Antibody Fv substitutions against a bacterial plasmid stabilization protein

A glutamate on a loop, directly after an aspartate, gave this site on a bacterial plasmid stabilization protein an acidic corner beside a patch of aliphatic and aromatic side chains.

Target sequence: MKVVFLNSFKKDLQRLTNAKLKQQIKEVIIAAENAQNINKLNGIKKMKGHPFAYRIRIGDYRLGFYLDENTIVMTRLLKRSDIYKVFP

Starting antibody Fv: VH: QITLKESGPTLVKPTQTLTLTCTVSGFPLAYQNINWIRQPPGKALEWLGVIWLDGNKRYNAAFMSRLTITKDNSKNQVVLTMNNMDPVDTATYYCARSPADSDRGYFRYWGQGTLVTVSS VL: DIQMTQSPSSLSASVGDRVTITCKASQDISNKLAWYQQKPGKAPKLLIYDASTRRTGVPDRFSGSGYGTDFTFTISSLQPEDIATYFCQQSNSYPYTFGQGTKLEIK

All structures and changes in binding described here were computed, and none was measured. Numbering is sequential along each chain.

In the starting model, heavy-chain CDR-H1 lay against target L6, F52, Y66 and T75, and CDR-H2 also touched L6. CDR-H3 faced the charged target residues K2, D68 and E69. Each candidate was made from, and compared with, the best design so far, called the reference.

1. Heavy-chain L53->W in CDR-H2 was combined with P99->H and R104->K in CDR-H3. L53 had rested on target L6, while P99 grazed target D68 and E69, and R104 grazed E69. The substitutions greatly weakened predicted binding. The complex could not be modelled with confidence, so contacts offered no explanation, and the starting design remained the reference.

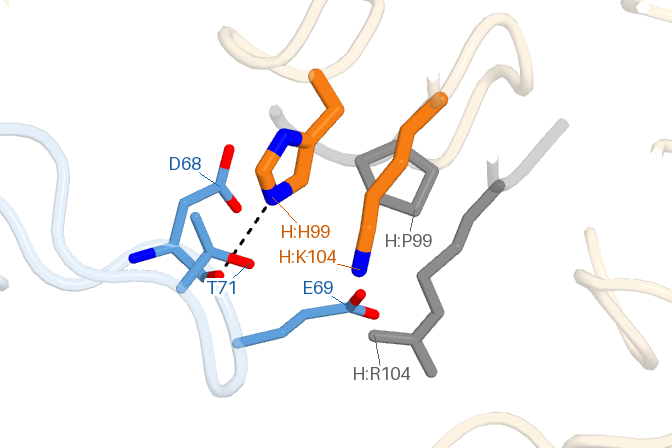
Heavy-chain P99->H and R104->K near target D68, E69 and T71, with old side chains gray, new ones orange and target residues blue. The close-ups each come from a single predicted structure, whose polar contacts are dashed; only those that persist from model to model count as bonds in the text.

2. Heavy-chain R108->I replaced a CDR-H3 arginine in marginal contact with target E69. Once it was introduced, the predicted interaction weakened, and it was dropped. No reliable pose emerged, but losing a positive charge near the acidic corner was a plausible cause.

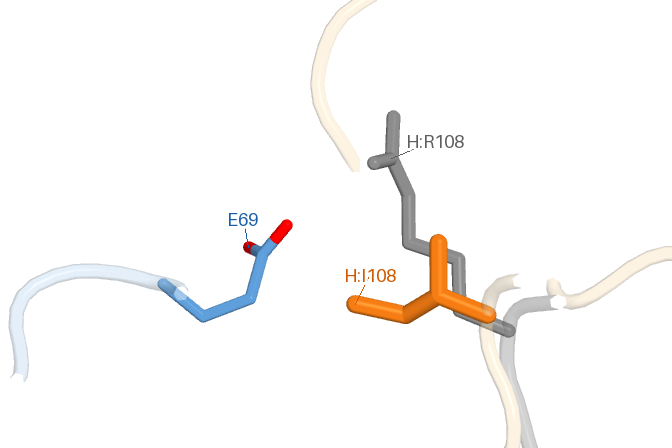
Heavy-chain R108->I beside target E69.

3. Heavy-chain Y31->I in CDR-H1 came with light-chain T53->N in CDR-L2. The tyrosine had lain against target L6, Y66 and T75; the threonine had no stable contact. As for this pair, the binder ended up binding far better in the prediction, and it became the reference. Heavy-chain I31 touched target L6, Y66 and V73, heavy-chain L53 gained target V4, and heavy-chain I2 lost target F52. Light-chain N53 made no lasting contact, so a better fit of the compact isoleucine against the hydrophobic strands seemed the likelier cause, although it was not tested alone.

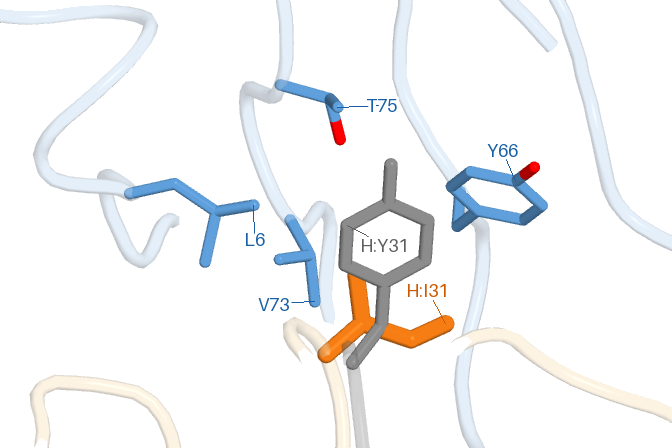
Heavy-chain Y31->I among target L6, Y66, V73 and T75.

4. Heavy-chain N56->D in CDR-H2 accompanied R108->A. N56 had no regular partner, whereas R108 by now formed a salt bridge with target E69. The pair weakened predicted binding and was discarded. Neither new residue held a target contact, which suggested that the lost bridge mattered, though the added negative charge may also have contributed.

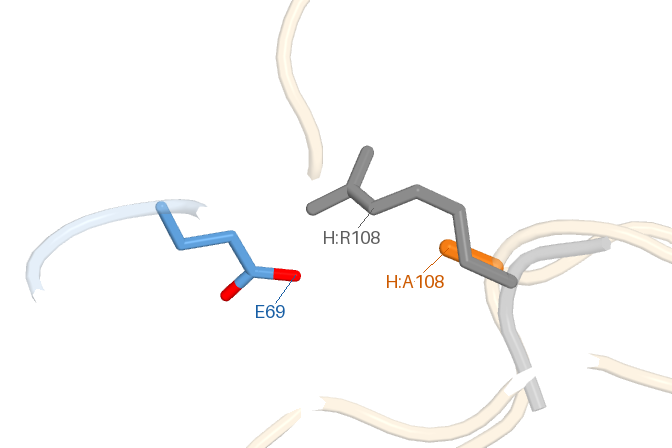
Heavy-chain R108->A beside target E69.

5. Heavy-chain A30->L and Q32->S in CDR-H1 were joined by S102->P in CDR-H3. A30 had brushed target L6, and the others had no consistent contact. Once these were introduced, the predicted interaction strengthened, and all three were carried forward. Heavy-chain L30 settled against target L6, P102 grazed target V4, and the unchanged P99 pressed against target E69; S32 still lacked a partner. Added hydrophobic contact or a better-set loop shape could have helped.

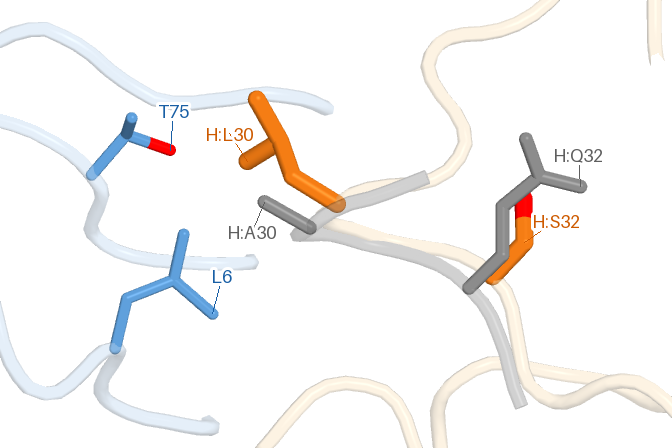
Heavy-chain A30->L and Q32->S near target L6 and T75.

6. Heavy-chain L30->A removed the leucine resting on target L6. As for this reversal, the binder was predicted to bind about as well as before, and the reference kept L30. Alanine only skimmed target L6, so that contact apparently added little, and the preceding gain probably owed more to heavy-chain S32, P102 or both.

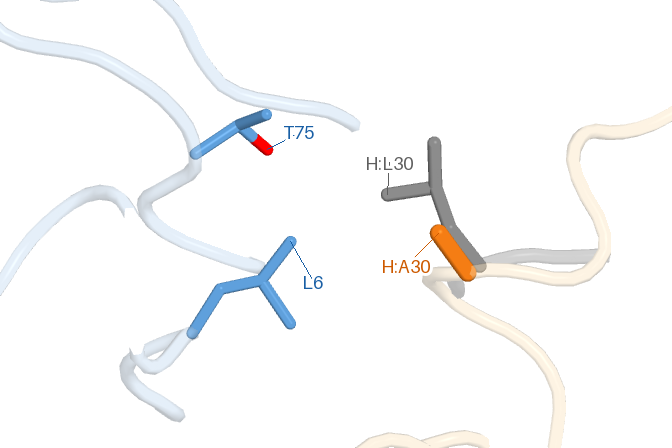
Heavy-chain L30->A near target L6 and T75.

7. Heavy-chain P99->D and D101->G changed CDR-H3 residues that had leaned on target E69 and K2, respectively. They sharply weakened predicted binding and were not kept. D99 still touched target E69 but sat close to the like charge of D68, and G101 only brushed target V4 and T71. Heavy-chain R104 and Y106 lost their hydrogen bonds to target E69. Repulsion and a more flexible loop were both plausible causes.

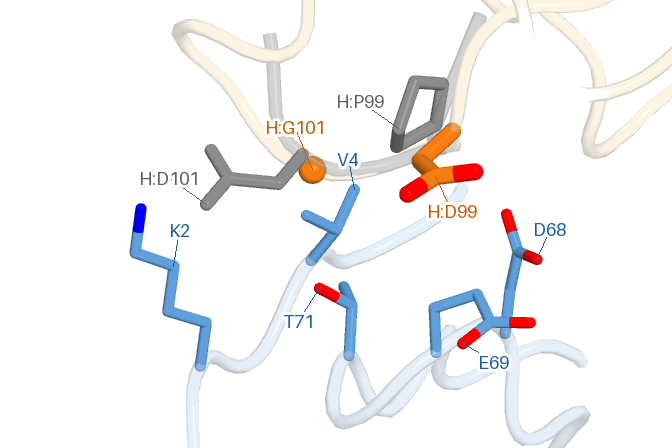
Heavy-chain P99->D and D101->G with target K2, V4, D68, E69 and T71.

8. Heavy-chain P99->K changed only the proline lying against target E69. Once it was introduced, the predicted interaction weakened greatly, so proline stayed. The lysine formed a salt bridge with target E69, yet heavy-chain R104 and Y106 again lost their hydrogen bonds there. Since candidates with either charge at this position fared badly, proline probably served to hold the loop in shape for its neighbours.

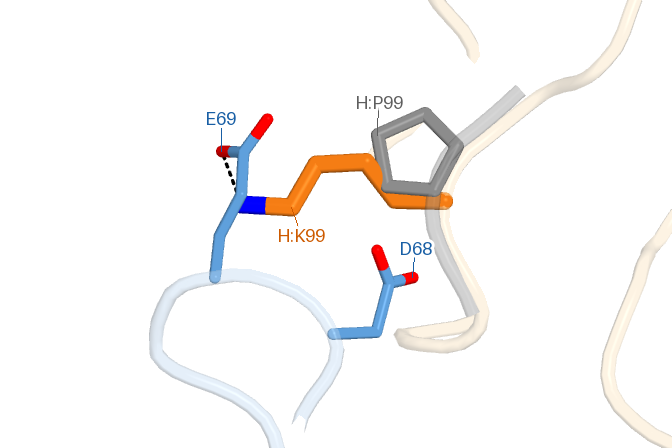
Heavy-chain P99->K beside target D68 and E69.

9. Heavy-chain G26->W in CDR-H1 was combined with R97->K and R108->N in CDR-H3. G26 had grazed target F52, while R97 and R108 formed salt bridges with target D68 and E69, respectively. As for this set, the binder ended up with about the same predicted affinity, and the reference stood. W26 still only grazed F52, K97 kept its bridge, and N108 hydrogen-bonded to target E69, which lost its contacts with heavy-chain Y106. Gains and losses may have cancelled.

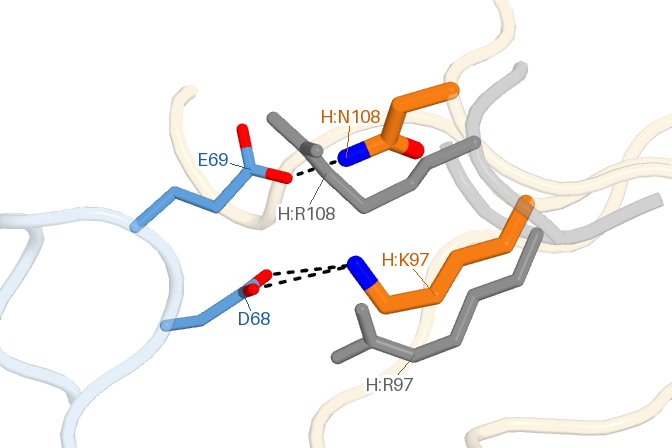
Heavy-chain R97->K and R108->N with target D68 and E69.

10. Heavy-chain L53->Y and R108->S replaced the leucine covering target V4 and L6 and the arginine paired with target E69. Together they greatly weakened predicted binding and were set aside. Y53 retained only L6, and S108 hydrogen-bonded to E69. Despite new hydrogen bonds to target N7 and T71, heavy-chain A100 lost its backbone hydrogen bond to target D68. The larger ring may have displaced the interface, compounding the loss of charge.

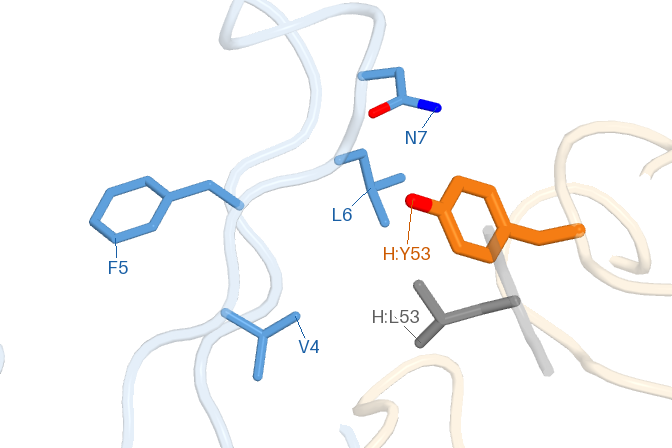
Heavy-chain L53->Y near target V4, F5, L6 and N7.

11. Heavy-chain R97->K, on its own, replaced the arginine bridging to target D68. Once it was introduced, the predicted interaction strengthened, and this candidate became the reference. Lysine preserved the bridge, and heavy-chain R108 lay more closely against target E69, although heavy-chain D103 lost a salt bridge to target K2. The smaller charged group perhaps fitted better, a benefit that the other substitutions in candidate 9 may have masked.

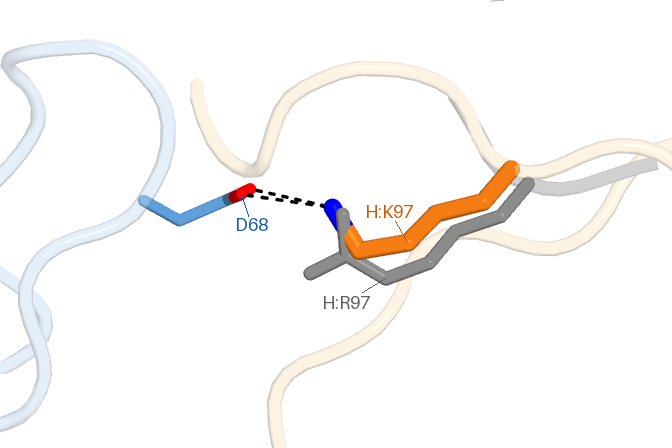
Heavy-chain R97->K beside target D68.

12. Heavy-chain F27->W in CDR-H1 came with D101->E. F27 had contacted target F52 and D68, and D101 target K2. As for these enlargements, the binder ended up binding worse in the prediction, and neither was kept. Both residues retained their partners and E101 added target T71, but heavy-chain I2 left target F52 and heavy-chain R104 lost its bond to the target E69 backbone. Extra bulk may have nudged these neighbours away.

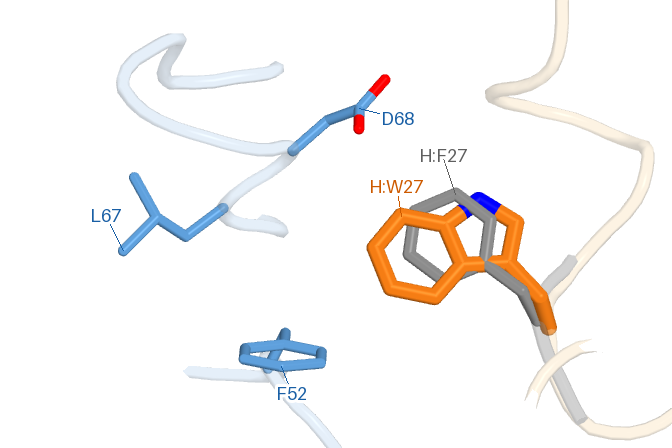
Heavy-chain F27->W with target F52, L67 and D68.

13. Heavy-chain P28->W and Y106->H altered a CDR-H1 proline resting on target Y66 and a CDR-H3 tyrosine hydrogen-bonded to target E69. The pair weakened predicted binding and was dropped. W28 touched and hydrogen-bonded to Y66, and H106 did likewise with E69, but heavy-chain F27 lost target D68. The contacts did not clearly explain the result; removing proline may have unsettled CDR-H1.

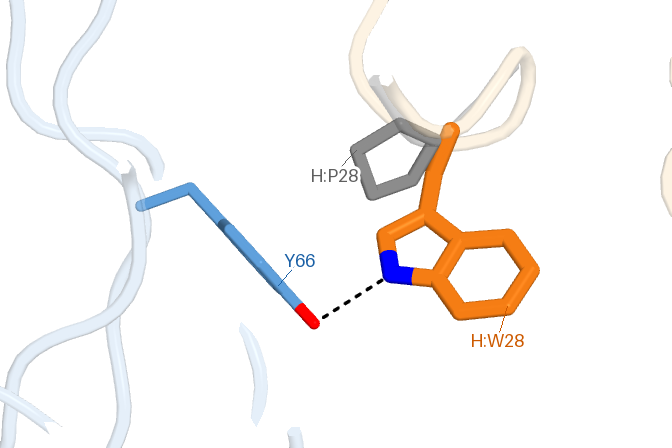
Heavy-chain P28->W beside target Y66.

14. Heavy-chain L30->I and R108->E changed the leucine on target L6 and the arginine bridged to target E69. Once both were introduced, the predicted interaction weakened severely, leaving the reference in place. I30 maintained its contact, but E108 put a negative charge beside target E69, which also lost contacts with heavy-chain P99 and R104. Repulsion was the likeliest cause, given that position 30 had tolerated alanine.

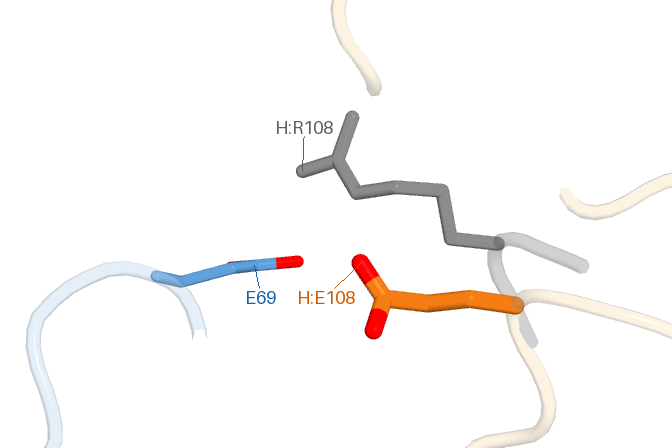
Heavy-chain R108->E beside target E69.

15. Heavy-chain G26->Y, F27->S and L30->Y all fell in CDR-H1. G26 had skimmed target F52, F27 had lain against target F52 and D68, and L30 against target L6. As for this trio, the binder ended up with weaker predicted binding, and none was retained. Y26 remained marginal, Y30 kept L6 and added a hydrogen bond to target Y66, and S27 had no stable contact. Losing the phenyl ring probably outweighed the additions.

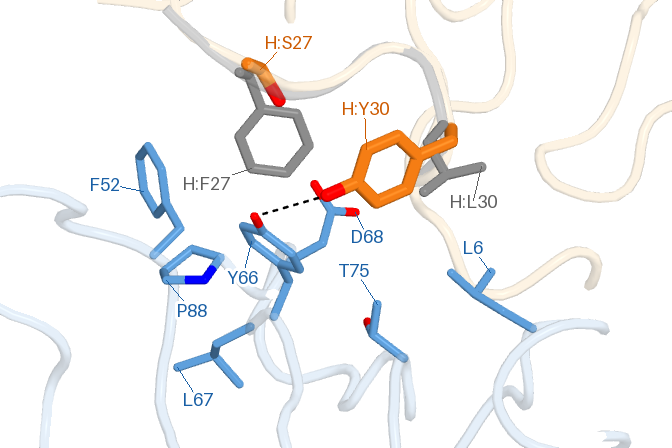
Heavy-chain L30->Y and F27->S near target L6, F52, Y66 and D68.

16. Heavy-chain P28->L changed only the proline against target Y66. It weakened predicted binding, and proline was kept. Leucine still touched Y66, and CDR-H3 gained contacts with target T71 and K2, but heavy-chain I2 lost target F52. A hydrophobic side chain alone seemed insufficient, pointing to a role for proline's constrained backbone.

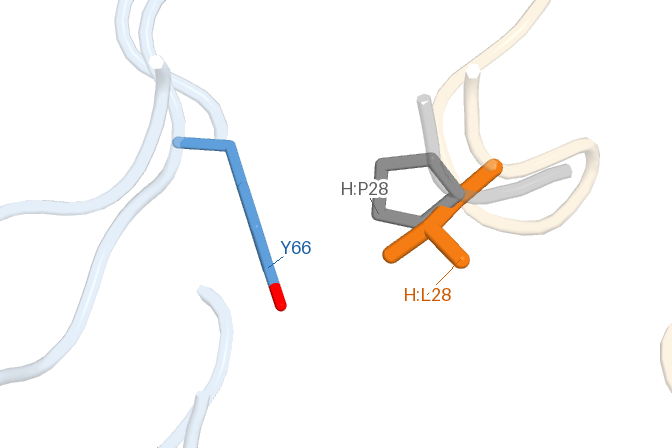
Heavy-chain P28->L beside target Y66.

17. Heavy-chain P28->M and R108->K replaced the proline on target Y66 and the arginine paired with target E69. Once they were introduced, the predicted interaction weakened greatly, and both were rejected. M28 kept its contact, but K108 scarcely reached E69, and heavy-chain I2 again left target F52. The shorter lysine apparently could not reproduce arginine's salt bridge, which may have added to the cost of losing proline.

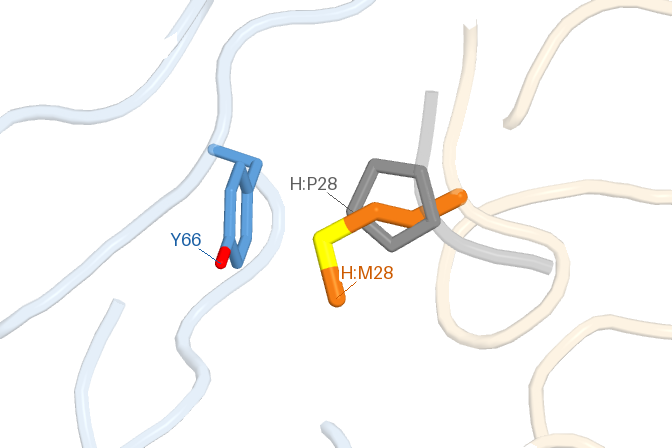
Heavy-chain P28->M beside target Y66.

The best design overall was candidate 11, with a confidently modelled interface and far better predicted binding than the start. It carried heavy-chain A30->L, Y31->I, Q32->S, R97->K and S102->P, plus light-chain T53->N.

Final design: VH: QITLKESGPTLVKPTQTLTLTCTVSGFPLLISNINWIRQPPGKALEWLGVIWLDGNKRYNAAFMSRLTITKDNSKNQVVLTMNNMDPVDTATYYCAKSPADPDRGYFRYWGQGTLVTVSS VL: DIQMTQSPSSLSASVGDRVTITCKASQDISNKLAWYQQKPGKAPKLLIYDASNRRTGVPDRFSGSGYGTDFTFTISSLQPEDIATYFCQQSNSYPYTFGQGTKLEIK

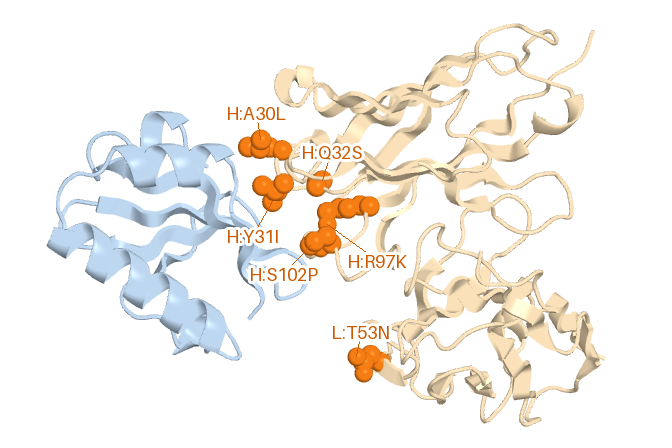
The final complex, with the target pale blue, the binder pale orange and side chains differing from the start as orange spheres.

The predictions favored an interface carried by the heavy chain, with moderately sized hydrophobic residues over the target's nonpolar patch. Heavy-chain I31 covered target Y66 and V73, L53 covered target V4 and L6, and F27 joined framework I2 against target F52. Heavy-chain position 30 accepted leucine or alanine about equally.

At the acidic corner, they favored particular positive side chains: lysine at heavy-chain 97 for target D68, and arginine at heavy-chain 108 for target E69. Hydrogen bonds from the heavy-chain A100 backbone to target D68, and from heavy-chain R104 and Y106 to target E69, completed that network. Prolines at heavy-chain 28 and 99 were preferred, probably for loop shape, even over replacements that made extra bonds. The predictions argued against acidic residues at heavy-chain 99 or 108, large aromatics at 53, and either shrinking or enlarging F27, although each of these was tested only alongside other substitutions.